Biochemist: The target is the acyl carrier protein from a Gammaproteobacteria bacterium, and the binder is an antibody Fv with heavy chain H: and light chain L:, each numbered sequentially.

Target sequence: MTDSQQIEQRIKRIIADKTKLDEADLHAGLNLEESGLDSFARIELILVIEEEFDIELSDSESANVATIADIVTLIAAKVGT

Starting binder: VH: QVQLVQSGAEVKKPGSSVKVSCKASGGTFSNHKISWVRQAPGQGLEWMGWIRAGFRVTNYAQKFQGRVIITADESSNTAYMELNSLKSEDTAVYYCAKTERVLVRGFGRAKARALVIWGQGTMVTVSS VL: DIVLTQTPLSLPVSLGDQASISCRSSQSLLHSDGDTYLHWYLQKPGQSPKLLIYKVSNRFSGVPDRFSGSGSGTDFTLKISRVEAEDLGVYFCSQSLENLRYTFGAGTKLELK

In silico complex, binder last:
């Protein structure tokens, strides 16, 4: 499994655990805001991701995330350093 | 609670290598950085490097670059530190340690970048 | 590498004394995120170091309020208002400013007179 595939799988599990979204409906292109995640759910999601991957995401980095693929790309860059 | 348990004491000859293990239990291991820090008898602490196990990313202190190899086995939740070309001045207690986010009232957990969880230490003695 | 200089290296006290330990950094420890990444550890004989204070002034969980940290930039202080027997040992300052590439001060031994 590639690093990006590993990250994506973990992100989908986190989203399913912290929201009412079904893991089976989660895919890389899914837009989080259009899926019904409000601003509080998004903030909580970012905090859980930071802890899960032991990374630090700036406010500007977090604000530019729209899809699961965006999250995966951002995390991949962070864990590589 | 995450605990770090290290392998037992070792006695080595100059020129040989040592490999110390650090097993994590009770928590997440793969995505977190595990650091190695050593302490010669009666002296201070020296950071040697860290590994992010699940992504096999390492960072080494310049002093140890080329002599230290930090690895991990995700299936056993174990990190390893191998130090090569041992000399008498490498006699020290070797610790593994990790960061932990700290509880902040009303906000969950926040970064501190401090080494919170420490293994018990492994004495490595290098003598002829 | 960021050099941390602790003073004094040995600090003899009587129980109940106030104690003060200095740590000076070769460069500012202020990060662009607004936090300053200077920490204090206590190591008791035969034990692993334990975190006391993180990010200058924040007491770690379970650390008594007689411990306080202060400072900014390059100059930092750890104070113990009333030394107890359990406080004896070696105190280290440490920094984690850049990508968790830690450095440590040489240590200050707090010991009975």
């Amino acid at each position: 499994m590639t690093d990006s595939q590993q990250i994506e799988q973990r992100i989908k599990r986190i989203i399913a655990d912290k929201t009412k979204l079904d893991e089976a409906d989660l895919h890389a292109g899914l837009n989080l805001e259009e899926s019904g995640l409000d601003s509080f759910a998004r903030i909580e999601l970012i905090l859980v991701i930071e802890e899960e991957f032991d990374i630090e995401l700036s406010d500007s980095e977090s604000a530019n995330v729209a899809t699961i693929a965006d999250i995966v790309t951002l995390i991949a860059a962070k864990v590589g350093t | 609670q995450v605990q770090l348990v290290q392998s037992g004491a070792e006695v080595k000859k100059p020129g040989s290598s040592v490999k110390v293990s650090c097993k994590a239990s009770g928590g997440t291991f793969s995505n977190h950085k595990i650091s190695w820090v050593r302490q010669a008898p009666g002296q201070g602490l020296e950071w040697m490097g860290w590994i992010r196990a699940g992504f096999r990313v390492t960072n080494y202190a310049q002093k140890f670059q080329g002599r230290v190899i930090i690895t991990a086995d995700e299936s056993s939740n174990t990190a390893y530190m191998e130090l090569n070309s041992l000399k008498s001045e490498d006699t020290a207690v070797y610790y593994c340690a990790k960061t932990e986010r700290v509880l902040v009232r009303g906000f969950g957990r926040a970064k501190a970048r401090a080494l919170v969880i420490w293994g018990q230490g492994t004495m490595v003695t290098v003598s002829s | 590498d960021i050099v941390l200089t602790q003073t004094p290296l040995s600090l003899p006290v009587s129980l109940g004394d106030q104690a003060s330990i200095s740590c000076r950094s070769s460069q500012s420890l202020l990060h662009s995120d607004g936090d300053t990444y200077l920490h204090w550890y206590l190591q008791k004989p035969g034990q692993s170091p334990k975190l006391l204070i993180y990010k200058v002034s924040n007491r770690f969980s379970g650390v008594p309020d007689r411990f306080s940290g202060s400072g900014s930039g390059t100059d930092f202080t750890l104070k113990i208002s009333r030394v107890e027997a359990e406080d004896l040992g070696v105190y280290f300052c440490s920094q984690s400013l850049e990508n968790l590439r830690y450095t440590f001060g040489a240590g200050t031994k707090l010991e009975l007179k």

Structures and outcomes here are all computed, with each design judged on its modelled interface; nothing is measured, and real binding is unknown.

The first variant pairs H:R109I in CDR-H3 with L:N99R in CDR-L3. How does it compare with the starting design?

Structural biologist: It underperforms in silico by a wide margin, so the starting design remains the incumbent. There, H:R109 packs on target E51 and forms a salt bridge with it, while the L:N99 side chain hydrogen-bonds to the backbone of target T81. The variant's predicted complex is too uncertain to supply replacement contacts. Isoleucine has no charge to pair with E51, which probably contributes, but L:N99R changes at the same time and the two effects can't be separated.

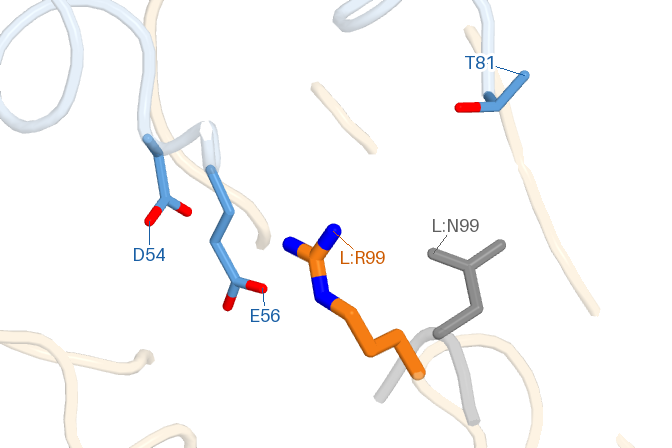
Close-up of L:N99R laid onto the earlier design's pose, with the old side chain in gray, the new one in orange and target residues D54, E56 and T81 in blue. Only one of the repeated predictions is pictured each time, with dashes for its possible hydrogen bonds; the text follows the consensus of the predictions, so the two can differ.

Biochemist: Next come H:G54Q in CDR-H2 and H:R101G in CDR-H3. What happens to the incumbent when both go in?

Structural biologist: The pair is expected to reduce affinity strongly, and the incumbent stands. H:G54 only grazes target D3 and Q6. H:R101 does more: it packs on target E50 and E51, and its side chain hydrogen-bonds to the backbone of I55. Glycine removes that whole side chain, a plausible reason for the drop, though H:G54Q may share the blame. No trustworthy placement emerges for the variant, so its own contacts can't be read.

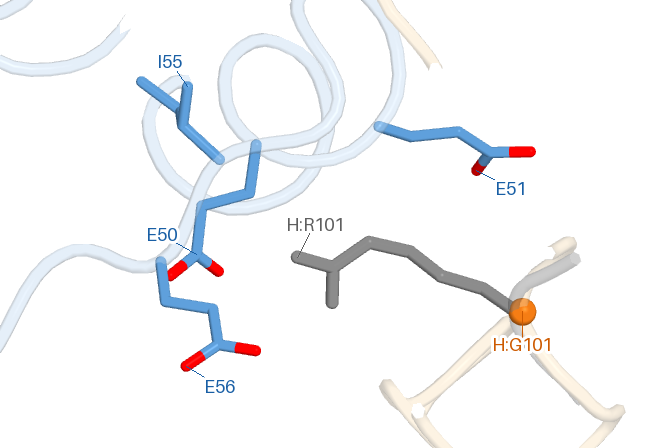
Close-up of H:R101G laid onto the earlier design's pose, with target residues E50, E51, I55 and E56.

Biochemist: Now H:F55S in CDR-H2, together with H:R109M in CDR-H3. Does the incumbent tolerate a small polar residue and an uncharged one?

Structural biologist: Far from it: this variant ranks much lower in silico, and the incumbent is unchanged. H:F55 packs on target D3, Q6, I7, F53 and V79, the broadest set of contacts made by any one binder residue here. Serine is too small and polar to replace that packing, which likely hurts. H:R109M also gives up the charge facing target E51, so the loss belongs to the pair. The model settles on no dependable pose.

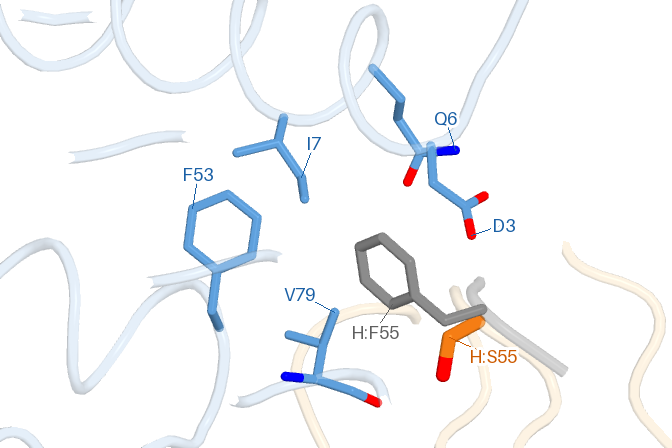
Close-up of H:F55S laid onto the earlier design's pose, with target residues D3, Q6, I7, F53 and V79.

Biochemist: What about keeping both positions hydrophobic, with H:W50F and H:F55L in CDR-H2?

Structural biologist: That is also expected to reduce affinity, and by a large amount; the incumbent holds. H:W50 packs on target T81, and H:F55 covers the D3, Q6, I7, F53 and V79 patch. Both substitutions shrink an aromatic or remove one, so lost packing surface is a reasonable inference. Which matters more is unresolved, and the prediction again lacks a reliable interface to inspect.

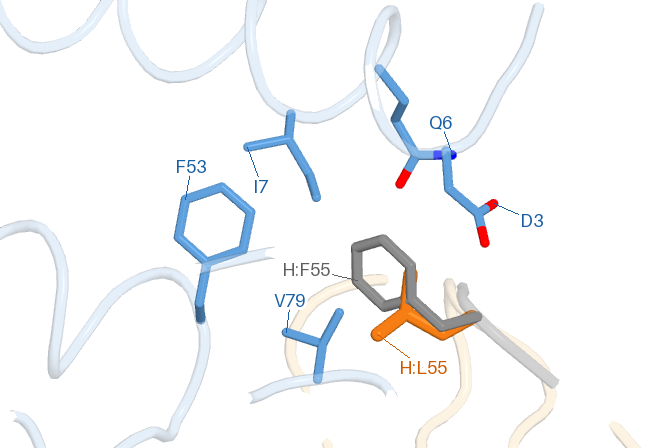
Close-up of H:F55L laid onto the earlier design's pose, with target residues D3, Q6, I7, F53 and V79.

Biochemist: Consider H:N31Y in CDR-H1 with L:L100N in CDR-L3. One adds an aromatic ring, the other swaps a hydrophobic residue for a polar one.

Structural biologist: This variant outperforms the starting design in silico and becomes the incumbent, carrying H:Y31 and L:N100 forward. H:N31 hydrogen-bonds through its side chain to the backbone of target E52 and packs on F53. H:Y31 gives up that bond but packs on both R10 and F53. L:L100 has no lasting target contact, and L:N100 merely brushes G80. The pose shifts too, costing L:N99 its hydrogen bond to T81. The tyrosine ring's larger packing surface may explain the gain, but the light-chain change isn't isolated.

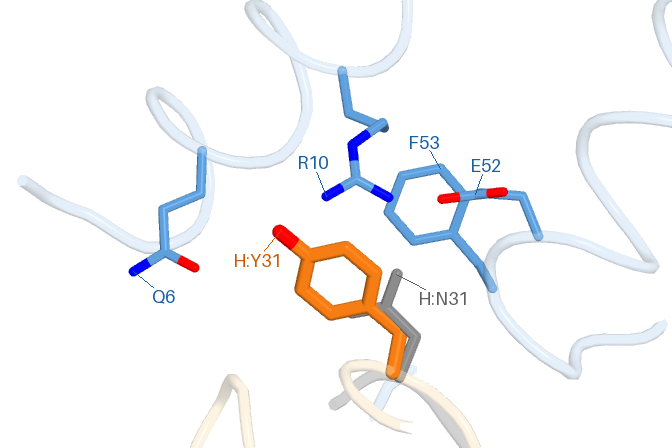
Close-up of H:N31Y, with target residues Q6, R10, E52 and F53.

Biochemist: With that incumbent, what follows from H:R52K in CDR-H2 and L:N100S in CDR-L3? The heavy-chain substitution keeps the positive charge.

Structural biologist: The variant underperforms in silico, plainly rather than drastically, and is not adopted. H:R52 uses its side chain to hydrogen-bond to the backbone of target F53, D54, V79 and T81, and it packs on V79. H:K52 keeps the first three bonds but loses the one to T81 and the packing. Lysine can form fewer hydrogen bonds than arginine, which fits the decline. L:S100 touches T81 as lightly as L:N100 touches G80, so its part is unclear.

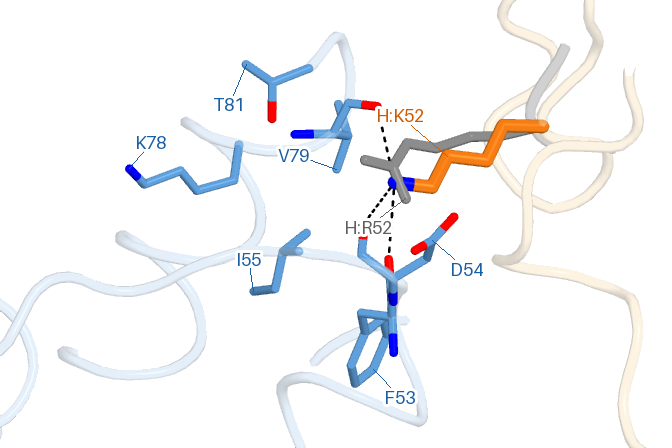
Close-up of H:R52K, with target residues F53, D54, I55, K78, V79 and T81.

Biochemist: Try H:K33R in CDR-H1 and H:R105I in CDR-H3. The first preserves charge; the second removes it.

Structural biologist: Together they are expected to enhance affinity, and H:R33 and H:I105 join the incumbent. H:K33 makes a backbone hydrogen bond to target D54, while its side chain bonds to the backbone of T81 and packs there. H:R33 keeps the backbone bond, lets go of T81, and adds a side-chain hydrogen bond to D54's backbone plus a salt bridge with D54. That new charge pairing probably helps. Position 105 has no steady contact before or after, yet the pose shifts, so H:R105I can't be dismissed.

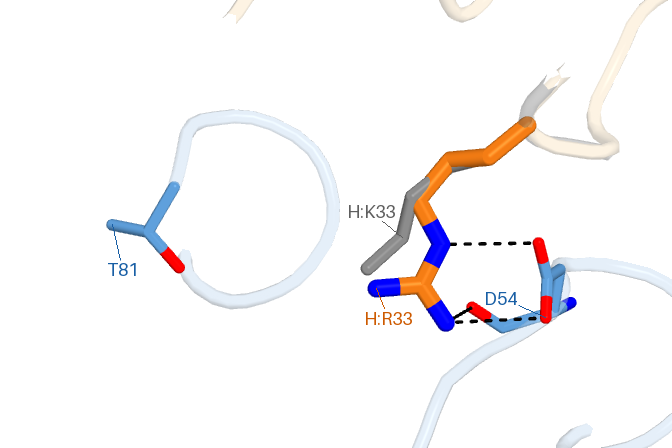
Close-up of H:K33R, with target residues D54 and T81.

Biochemist: Next, H:V57S in CDR-H2 with H:T99L in CDR-H3. Can serine take valine's place?

Structural biologist: Not in this pairing: the variant falls far behind the incumbent in silico. H:V57 packs on target G80, and H:T99 just skims D54. Serine offers less nonpolar surface than valine, which may weaken the contact at G80. H:T99L could also contribute, and without a credible predicted complex there are no new contacts to settle the matter.

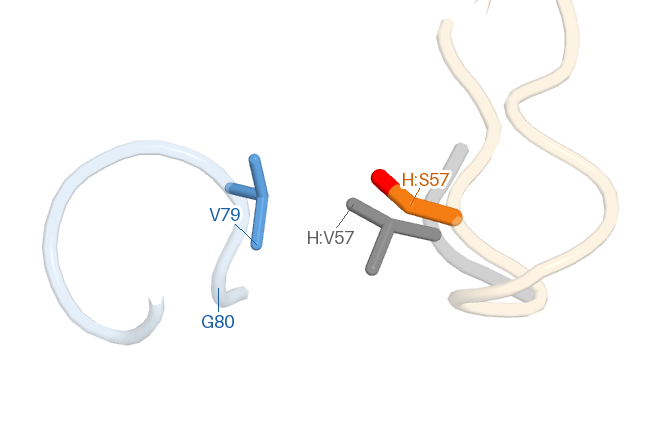
Close-up of H:V57S, with target residues V79 and G80.

Biochemist: Then H:V57T, closer to valine in shape, alongside H:K111S in CDR-H3?

Structural biologist: Affinity is again expected to drop sharply, so the incumbent remains. H:V57 packs on target G80 and H:K111 packs on E56. Threonine is more polar than valine, while serine lacks lysine's length and positive charge beside an acidic residue. Either loss could matter. The variant's docking is too doubtful to show which.

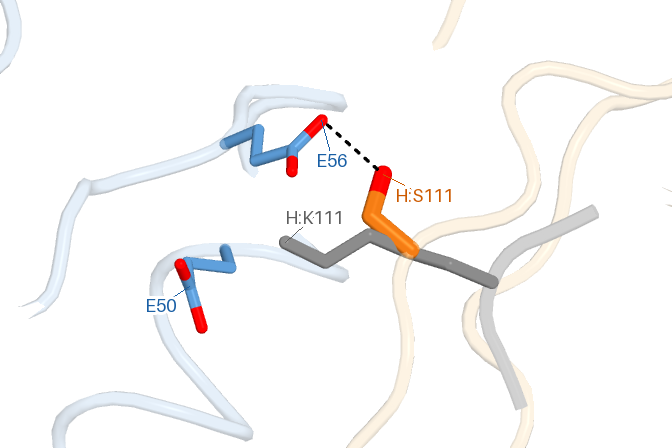
Close-up of H:K111S, with target residues E50 and E56.

Biochemist: Suppose CDR-H1 returns to asparagine with H:Y31N, while CDR-H3 takes H:R109Y.

Structural biologist: This variant underperforms by a large margin, and H:Y31 stays in the incumbent. Here the interface is readable. H:Y31 packs on target R10 and F53; H:N31 keeps F53, loses R10 and hydrogen-bonds to E52, including its backbone. H:R109 has a salt bridge with E51, whereas H:Y109 has no steady contact. H:R101 picks up a salt bridge with E51, but this evidently doesn't rescue the design. Less aromatic packing at 31 is one likely factor, with the lost charge at 109 inseparable from it.

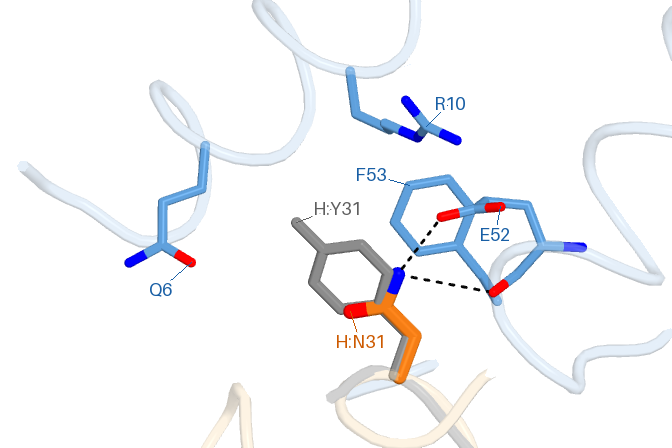
Close-up of H:Y31N, with target residues Q6, R10, E52 and F53.

Biochemist: How does the incumbent respond to H:R52Y in CDR-H2 and L:N99L in CDR-L3?

Structural biologist: Very poorly in silico, and neither substitution is kept. The side chain of H:R52 hydrogen-bonds to the backbone of target F53 and D54 and packs on V79; L:N99 only grazes E56. Tyrosine can't supply as many hydrogen bonds as arginine, a likely handicap at 52. No firm pose is predicted, and the contribution of L:N99L stays open.

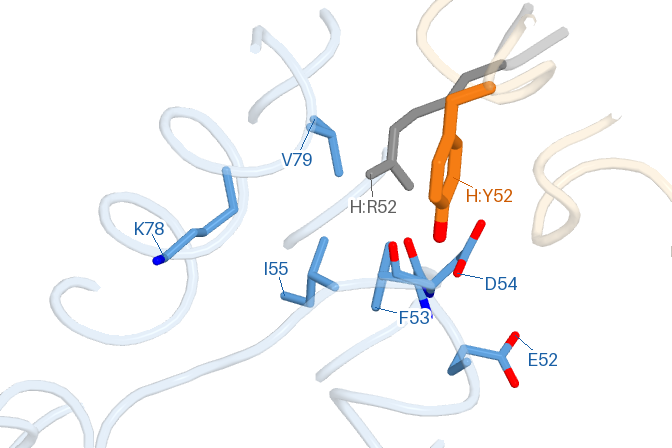
Close-up of H:R52Y laid onto the earlier design's pose, with target residues E52, F53, D54, I55, K78 and V79.

Biochemist: Now two positions without steady target contacts: H:L115E in CDR-H3 and L:D35N in CDR-L1.

Structural biologist: The variant outperforms the incumbent in silico and replaces it, so H:E115 and L:N35 are carried forward. Neither new residue gains a steady contact. Elsewhere, H:R33 now packs on target T81, H:W50 on G80, and H:R52 hydrogen-bonds to T81's backbone. Against that, H:R101 loses a salt bridge with E50, H:R109 loses one with E51, and H:K111 no longer packs on E56. These mixed exchanges don't explain the improvement or show which substitution drives it.

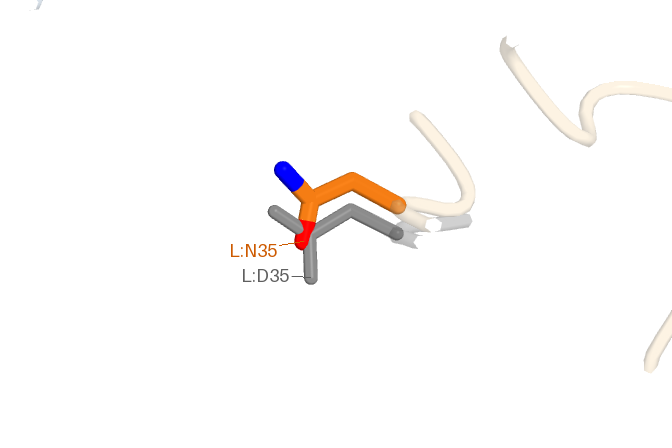
Close-up of L:D35N with the old binder laid onto the new pose; no target residue is close enough to be drawn.

Biochemist: On this incumbent, what do H:T28P in CDR-H1 and H:V57H in CDR-H2 do?

Structural biologist: They are expected to reduce affinity greatly, leaving the incumbent in place. H:T28 hydrogen-bonds to target E51, but H:P28 only skims E51 and E52. H:V57 lightly touches V79 and G80, while H:H57 gains a hydrogen bond to D3. H:R101 and L:N99 also gain bonds to the backbones of I55 and T81. Yet H:R33 loses its side-chain bond and salt bridge to D54 and its packing on T81. Losing that charge pairing may outweigh the gains, though neither substitution can be blamed alone.

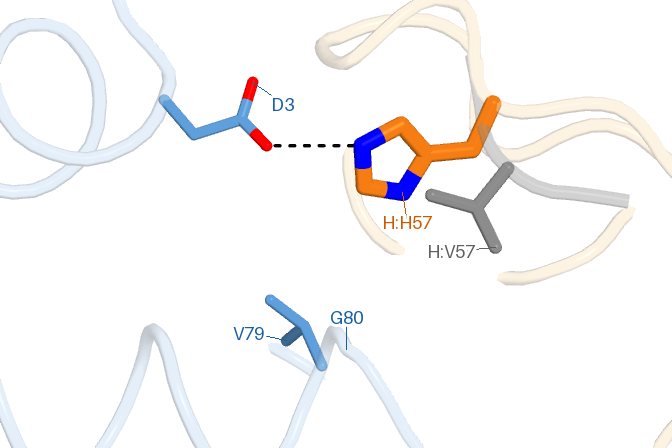
Close-up of H:V57H, with target residues D3, V79 and G80.

Biochemist: And H:F55E in CDR-H2 with H:R101M in CDR-H3?

Structural biologist: A steep predicted loss; the incumbent is retained. H:F55 packs on target D3, I7, F53 and V79. H:R101 packs on E50, E51 and D54, makes a backbone hydrogen bond to E51 and forms a salt bridge with D54. The pair swaps a nonpolar ring for a negative charge and removes a positive one near acidic residues, a poor match on charge. The model finds no convincing arrangement, so the two effects remain entangled.

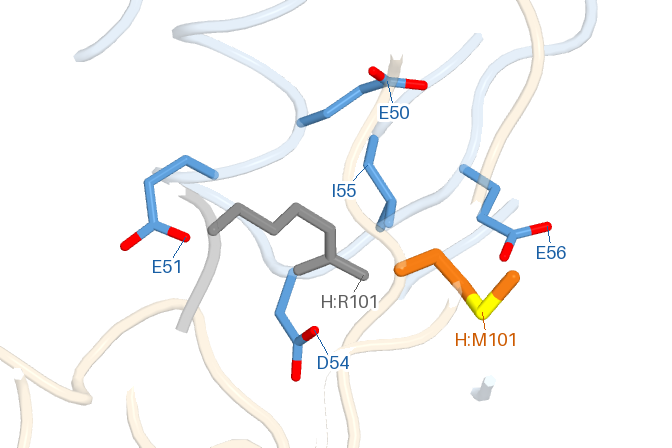
Close-up of H:R101M laid onto the earlier design's pose, with target residues E50, E51, D54, I55 and E56.

Biochemist: Finally, H:F29I in CDR-H1 and H:F55Y in CDR-H2. Is tyrosine close enough to phenylalanine?

Structural biologist: Not in this combination, which underperforms the incumbent by a wide margin. H:F29 has no steady target contact, whereas H:F55 packs on target D3, I7, F53 and V79. Tyrosine keeps the ring but adds a polar hydroxyl, which may suit this patch less well. H:F29I could matter indirectly, and the uncertain pose leaves that unanswered.

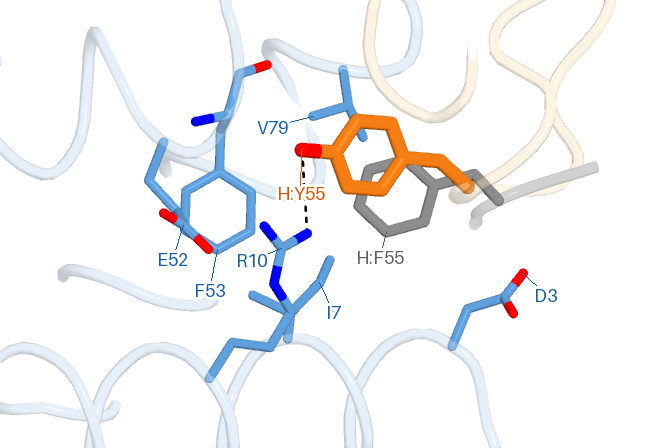
Close-up of H:F55Y, with target residues D3, I7, R10, E52, F53 and V79.

Biochemist: Which design finishes best, and what does this target want from a binder?

Structural biologist: The best is the variant that introduces H:L115E and L:D35N, on top of H:N31Y, H:K33R, H:R105I and L:L100N. It far outperforms the starting design in silico, with a confident predicted interface.

Final binder: VH: QVQLVQSGAEVKKPGSSVKVSCKASGGTFSYHRISWVRQAPGQGLEWMGWIRAGFRVTNYAQKFQGRVIITADESSNTAYMELNSLKSEDTAVYYCAKTERVLVIGFGRAKARAEVIWGQGTMVTVSS VL: DIVLTQTPLSLPVSLGDQASISCRSSQSLLHSDGNTYLHWYLQKPGQSPKLLIYKVSNRFSGVPDRFSGSGSGTDFTLKISRVEAEDLGVYFCSQSLENNRYTFGAGTKLELK

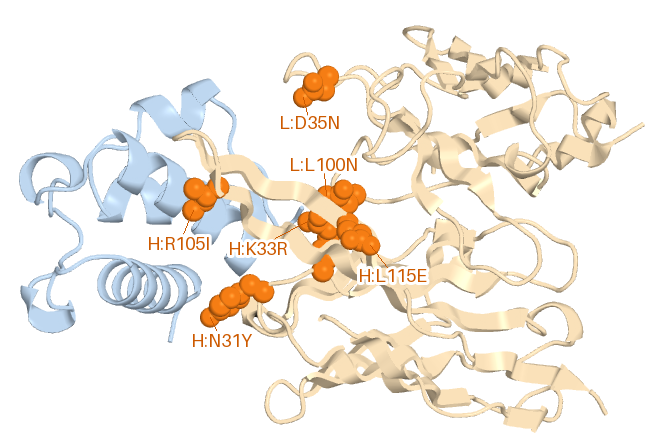
The whole final complex, with the target in pale blue, the binder in pale orange and side chains that differ from the start as orange spheres.

The predictions favor a nonpolar aromatic at H:55, against target D3, I7, F53 and V79: serine, leucine, glutamate and tyrosine all fare far worse, though always with a partner substitution. They favor tyrosine over asparagine at H:31, where it packs on R10 and F53, and arginine at H:52, whose side chain reaches several backbone positions from F53 to T81. At H:57, valine looks preferable to serine, threonine or histidine, again only in paired tests.

The acidic stretch around E50, E51 and D54 favors positive charge, notably arginine at H:33 and H:101. H:R109 is less certain: its replacements accompany large losses, yet the best design no longer relies on its salt bridge. Light-chain lessons are weaker, since no substitution there is tested alone.

So the predictions advise against trimming or adding polarity to the H:55 contact, and against stripping positive charge from H:101. They also support looking beyond direct contacts: H:I105 ends up packing on F40 and E44, although it has no steady contact when first introduced.